# Minibinder variants on a DUF4280 domain

The binder covered a surface made mostly of loops on the target, a DUF4280 domain-containing protein from Flavobacteriales. Methionine, proline, alanine and isoleucine gave this patch a nonpolar character, while lysines supplied positive charge and a few strand residues completed the site. All structures and binding outcomes here were computed, and none was measured.

Target sequence: MPQEITETAKLQCDQGTITTALKVTSQQFAKINNKLQATEEDKQANVNIMPFGQCKLKPTTSGYLPCMPAPIKWENTSFSTIDGKKELNSASCIQCAIGGKITFTDTGGNDFVSSETE

Starting binder, a helical protein of 72 residues: RWAEIKRRLGVQGMEAAALAEMSSANQFRFGQRFQAVANELDDQGLSTKEIMERAAEAEEEIVLEILAEMEQ

Folding the sequences together gives this model.
Amino acid sequence: MPQEITETAKLQCDQGTITTALKVTSQQFAKINNKLQATEEDKQANVNIMPFGQCKLKPTTSGYLPCMPAPIKWENTSFSTIDGKKELNSASCIQCAIGGKITFTDTGGNDFVSSETE
Amino acid sequence: RWAEIKRRLGVQGMEAAALAEMSSANQFRFGQRFQAVANELDDQGLSTKEIMERAAEAEEEIVLEILAEMEQ
Repeated sequence: MPQEITETAKLQCDQGTITTALKVTSQQFAKINNKLQATEEDKQANVNIMPFGQCKLKPTTSGYLPCMPAPIKWENTSFSTIDGKKELNSASCIQCAIGGKITFTDTGGNDFVSSETE
Repeated sequence: RWAEIKRRLGVQGMEAAALAEMSSANQFRFGQRFQAVANELDDQGLSTKEIMERAAEAEEEIVLEILAEMEQ
């Protein structure tokens, strides 16, 4: 079952070298465990989605160039909305225009002391 | 200029060489502009695949714009 995504959820790019934390700016009131819920508008490079270290699609003789993320559009979003913006869930993904696929490795605010089943 | 930068940095192609030479601030501006192009193409109804195909042309154009601005 997909879980809701909040700020601090961990993102991974399949071409990156590190994971980064999602930042939420699209809305300021809906929260899970006192962390803001993410929406489809939380897709801005260097605001919501931080560089994933180096990018394996940009090789050099000595390594790789820095990740310069270019997220396009969140896919597999929830039908639920916050202020008209679709919520993200653990199955949501976003393609980087350079070529990487960005997915979640951790949901952030669903620290389920309460959820108990998952 | 590009040939010299490529030799010095050991990079392949013009865009990679330019991106490697940019300051962090200009890399940030590149990212913002690149994403704005992707968002505009999405608004036009292009698929993610089509956007990624056109992104290579946009990447080069934005790199050149930033380099021109650095010379001002």

At the start, binder helix 3 lay across target M68, A70 and P71, and helix 4 rested on target I72, Q95, A97 and G99. Binder D42 and E59 formed salt bridges with target K73 and K58, respectively.

## Helices 2 and 3 over the target's loops

Step 1 was F30Y, which, if adopted, was predicted to match the best design so far as a binder. On helix 3, phenylalanine and tyrosine both lay against target M68, so the added hydroxyl seemed to matter little. Binder E15 also gained a salt bridge with target K58. F30 was retained.

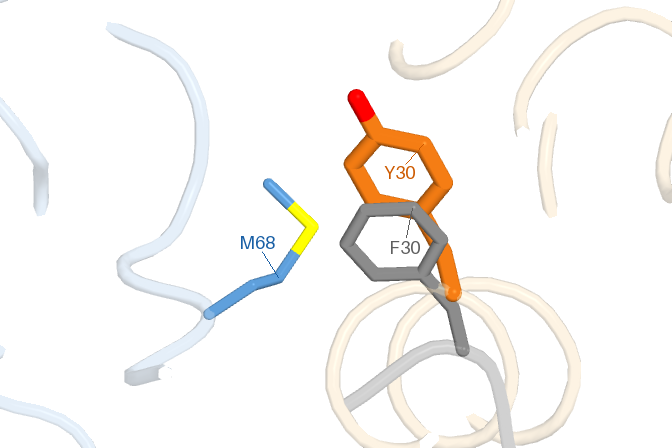
F30Y beside target M68, with the old side chain gray, the new one orange and target residues blue. The close-ups each come from a single predicted structure, whose polar contacts are dashed; a bond that most other predictions lack is treated as absent in the text.

In step 2, the F34V variant's affinity was estimated to be higher than that of the starting design. The phenylalanine on helix 3 had touched target A70, A97 and I98, whereas valine reached only A70. Lost contacts did not explain a gain, though a smaller side chain may have let the helix settle more comfortably. F34V was carried forward.

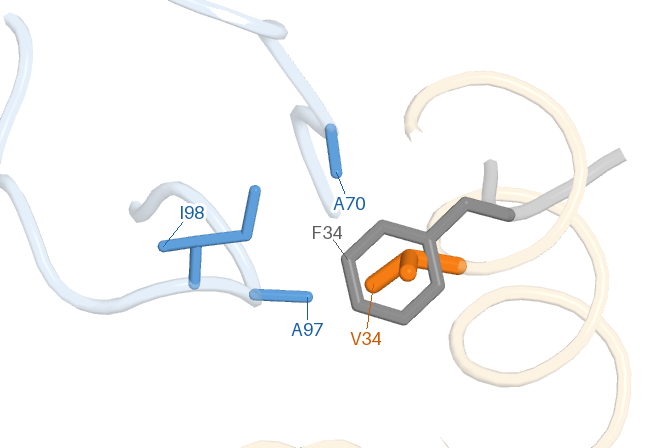
F34V with target A70, A97 and I98.

The computed effect of A20G in step 3, judged against the best design so far, was neutral. Alanine and glycine each only grazed target L65 from helix 2, so the methyl group apparently contributed little. A20 stayed.

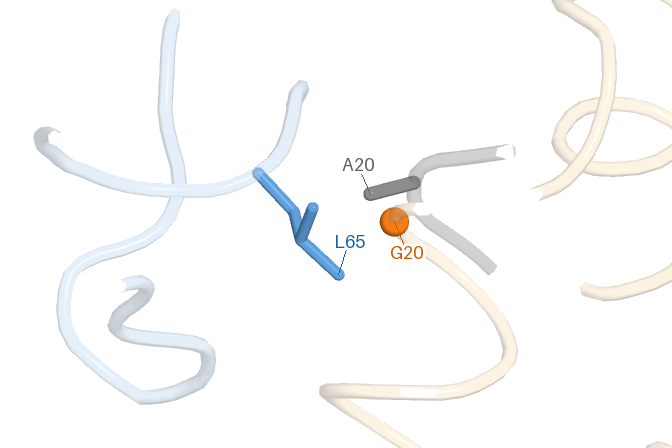
A20G near target L65.

Step 4, F30V/V34Y, gave a far weaker predicted binder than the best design so far. On helix 3, F30 had touched target M68 and V34 target A70, but the variant could not be placed reliably. Losing one ring or restoring bulk at position 34 could have been responsible; the pair did not separate these possibilities. Both changes were dropped.

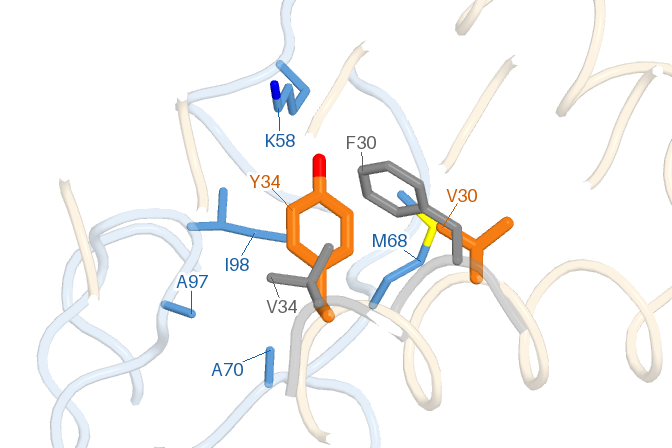
F30V/V34Y with target K58, M68, A70, A97 and I98.

## Helices 3 and 4 around target I72

With A38T in step 5, the best design so far was expected to be matched. Alanine on helix 3 had only brushed target I72 and A97, while threonine packed against I72. Binder Q35, D42 and L46 gained contacts with target A45, K43 and K73, respectively, and binder M52 lost target G99. The added contacts brought no evident benefit, and A38 remained.

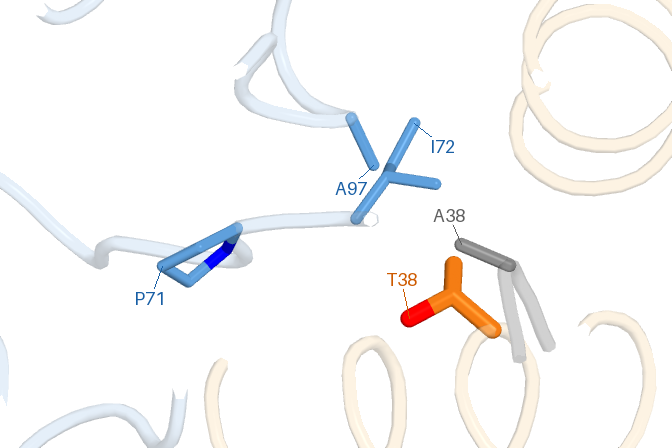
A38T with target P71, I72 and A97.

For step 6, M52V, affinity was estimated to be close to that of the best design so far. Methionine on helix 4 had met target Q95 and G99 in that design; valine met A97 and G99, and binder V34 picked up target I98. A shorter nonpolar side chain seemed sufficient, but M52 was kept.

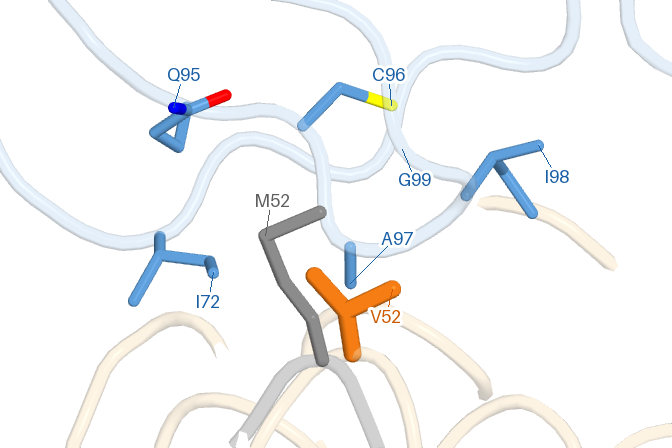
M52V with target Q95, A97 and G99.

The modelled effect of N39D on binding in step 7 was neutral. Asparagine on helix 3 had scarcely reached target K43, P71 and I72, whereas aspartate formed a salt bridge with K43. Such pairs often repay little more than the cost of displacing water from their charges, which may have applied here. The change was not taken up.

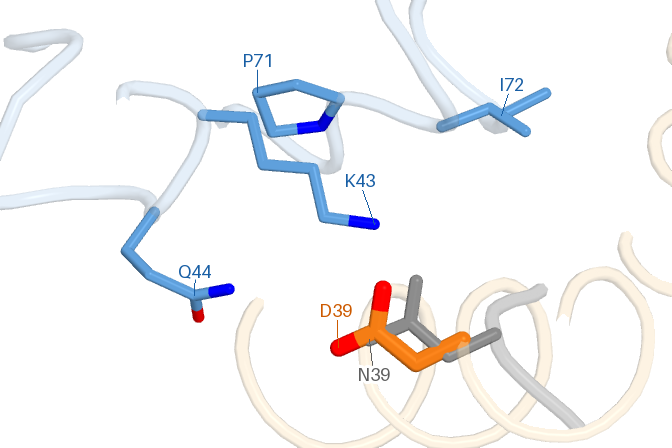
N39D with target K43, Q44, P71 and I72.

The I51W variant of step 8, set against the best design so far, was predicted to bind far more weakly. Isoleucine on helix 4 had rested on target I72, and with tryptophan no dependable binding arrangement emerged. The large indole probably did not fit the space. I51 stayed.

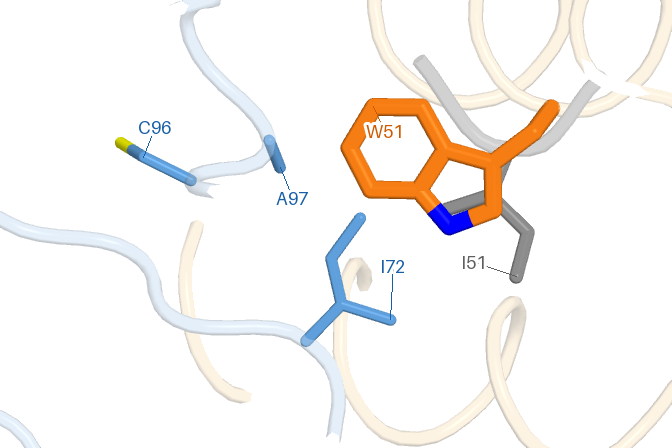
I51W laid onto the earlier design's pose, with target I72, C96 and A97.

## The charges around target K58

Step 9 was E15I, which, if adopted, was predicted to outperform the best design so far. Glutamate on helix 2 had formed a salt bridge with target K58, which isoleucine hardly touched. Instead, binder Q12 hydrogen-bonded to that lysine and binder L19 packed against it. Binder Q27, V34 and Q35 lost contacts with target M68, A70 and K43, respectively. The benefit may have come from this rearrangement around the lysine, whose long carbon chain can accept nonpolar packing. E15I was carried forward.

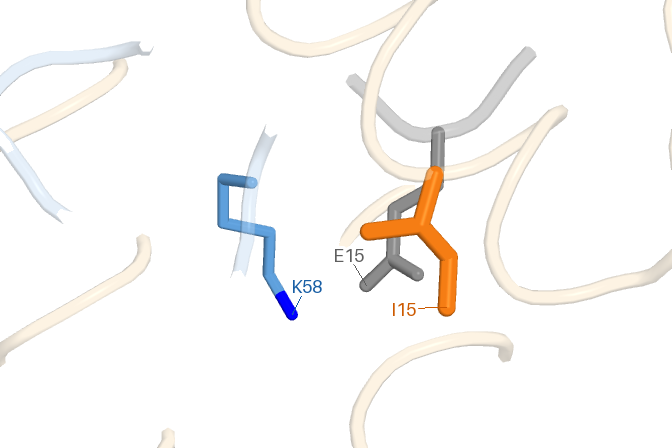
E15I near target K58.

In step 10, the E59R variant's affinity was estimated to be far lower than that of the best design so far. Glutamate on helix 4 had paired with target K58, and the variant had no trustworthy placement. Arginine presumably turned attraction into repulsion, with binder E15 no longer there to compensate. E59 was retained.

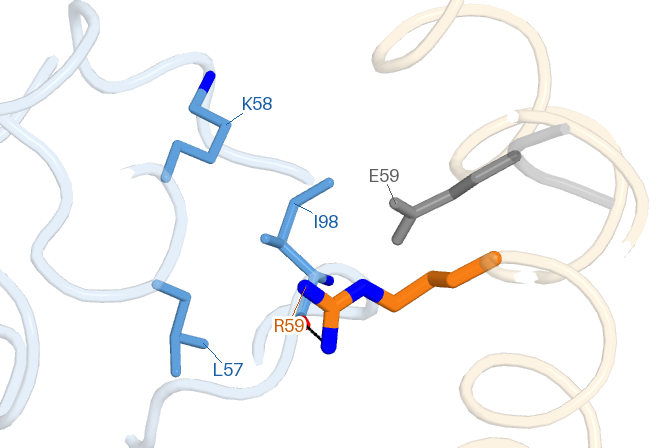
E59R with target L57, K58 and I98.

## Helix 4 beside the target's strands

Step 11 tried I51W again, now alongside I15, and its computed effect on binding was a large reduction. Isoleucine had still been seated on target I72, and the tryptophan variant again lacked a reliable placement. This fitted a local limit on size that the change in helix 2 had not relieved. I51 remained.

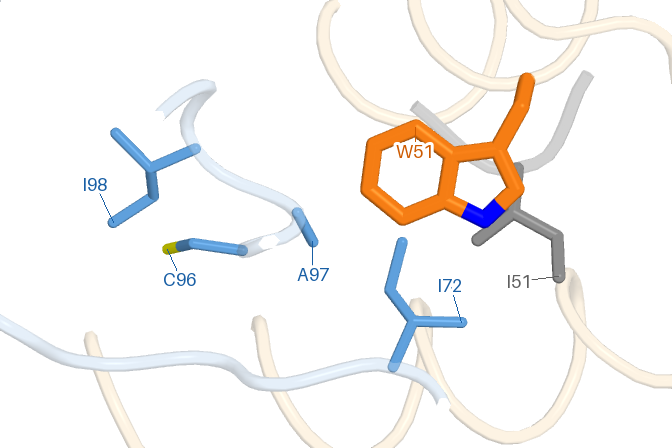
I51W laid onto the earlier design's pose, with target I72, C96, A97 and I98.

Step 12, M52H, gave a weaker predicted binder than the best design so far. Methionine had contacted target Q95 and G99; histidine contacted A97 and G99 and hydrogen-bonded to the target backbone at I98. Since valine had been tolerated, a rigid, polar ring may have suited this spot less than an aliphatic chain, despite the new bond. The change was dropped.

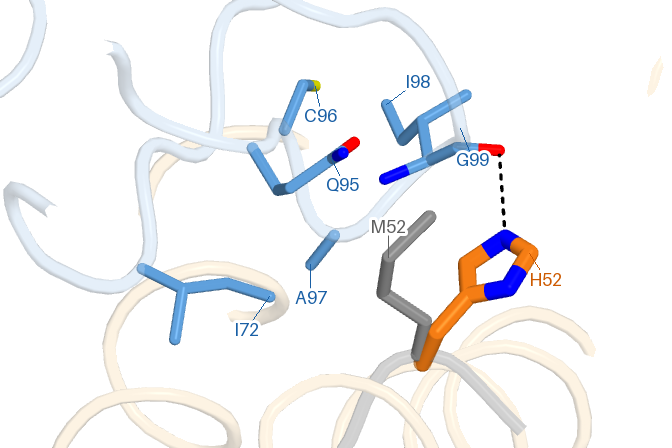
M52H with target Q95, A97, I98 and G99.

With T48V in step 13, the best design so far was expected to be outperformed. Threonine on helix 4 had hydrogen-bonded to target E75 and touched Q95. Valine, similar in shape but with a methyl replacing the hydroxyl, lay against target I72, K73, E75 and Q95. Broader nonpolar packing apparently outweighed the lost bond, although binder L19 also left target M68. T48V was carried forward.

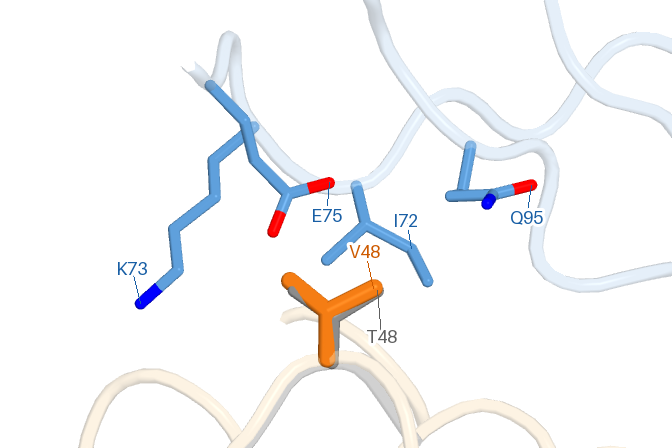
T48V with target I72, K73, E75 and Q95.

For step 14, I15Q/M52Y, estimated affinity was far below that of the best design so far. Glutamine, like isoleucine, only skimmed target K58, but binder Q12 lost its hydrogen bond there. Tyrosine kept methionine's contacts with target Q95 and G99 and added A97, while binder L19, F28 and V34 gained packing elsewhere. A poorly fitting ring at position 52 would have agreed with the histidine result, but I15Q could also have contributed. Neither change was kept.

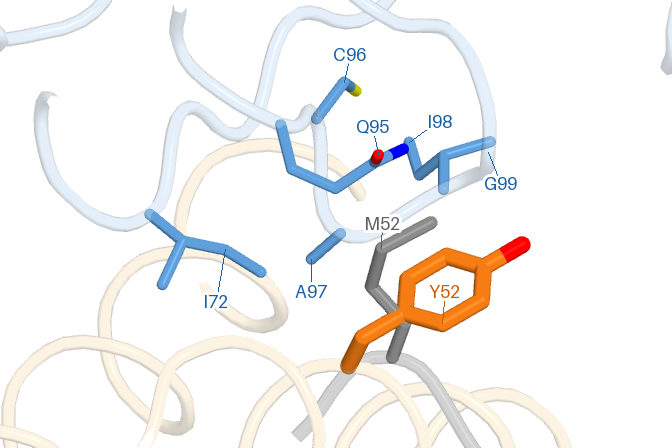
M52Y with target Q95, A97 and G99.

## The target loop from K58 to M68

The modelled effect of G31F in step 15, judged against the best design so far, was a reduction in binding. Glycine on helix 3 had made only marginal contact with target M68, whereas phenylalanine pressed against K58, M68 and I98. Binder A20 and V34 also gained target T60 and I98, respectively. These extra contacts did not explain the loss, though the ring may have crowded the interface. G31 stayed.

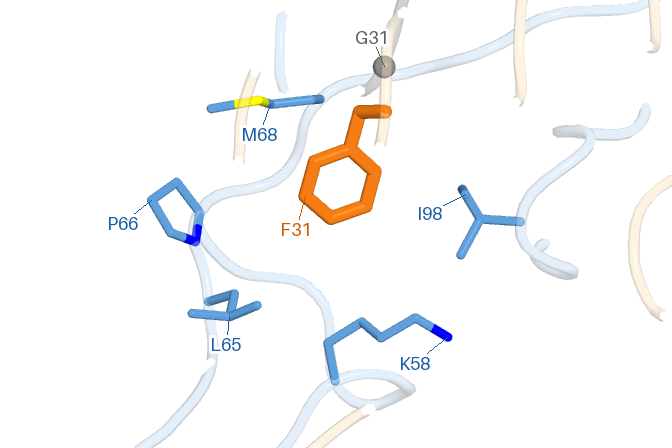
G31F with target K58, M68 and I98.

The A16N/A55V variant of step 16, set against the best design so far, was a stronger predicted binder. On helix 2, A16 had hardly reached target P59 and L65; asparagine packed against K58 and L65 and hydrogen-bonded to the P59 backbone. On helix 4, valine sat on target A97 as alanine had. Binder Q12 lost its bond to target K58, and binder V48 its contact with target E75. The new backbone bond or fuller packing by valine could have helped, but neither was tested alone. Both changes were carried forward.

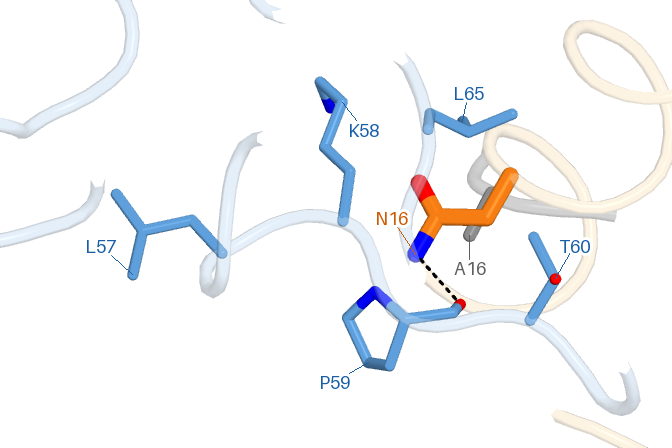
A16N with target K58, P59 and L65.

Step 17 was A20N, which, if adopted, was predicted to match the best design so far. Alanine had lightly touched target T60 and L65; asparagine packed against both and hydrogen-bonded to target S62. Together with the glycine result, this suggested a tolerant position on helix 2. A20 was retained.

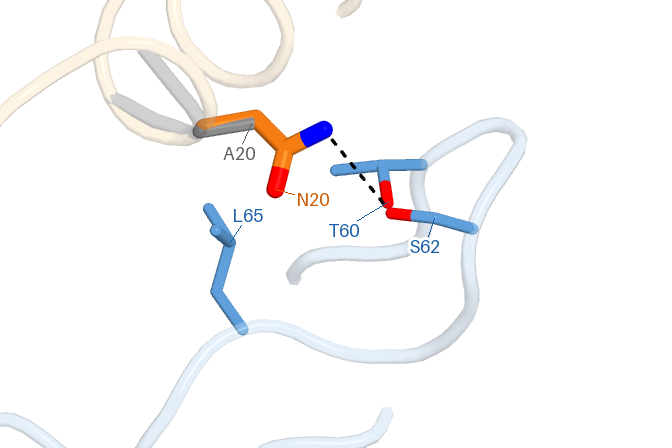
A20N with target T60, S62 and L65.

## The whole interface

The best design overall came from step 16 and carried E15I/A16N/F34V/T48V/A55V. It was predicted to bind far better than the start, with a confidently modelled interface.

Final sequence: RWAEIKRRLGVQGMINAALAEMSSANQFRFGQRVQAVANELDDQGLSVKEIMERVAEAEEEIVLEILAEMEQ

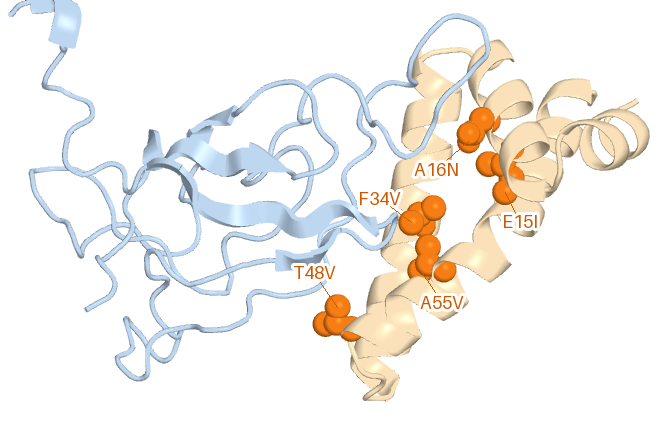
The final complex, with the target pale blue, the binder pale orange and side chains that differ from the start as orange spheres.

The predictions favored an aliphatic face on binder helix 4: V48 against target I72, K73 and Q95, I51 against target I72, methionine or valine at position 52 by target G99, and V55 on target A97. Acidic binder residues accompanied this packing, with D42 paired to target K73 and E59 to target K58.

On binder helix 3, they favored glycine at 31 and valine at 34 over phenylalanine, while F30 covered target M68 and Q35 bonded to the target's P71 backbone. On binder helix 2, they favored isoleucine over glutamate at 15, with N16 and L19 lying against target K58 and L65. Support for binder N16 and V55 applied only to the pair.

The changes to avoid, as predicted, were charge reversal at binder position 59 and rings at 31, 34, 51 and 52. Extra polar contacts from binder positions 20 and 39 brought no computed gain, suggesting that this surface rewarded side chains of suitable size more than added contacts alone.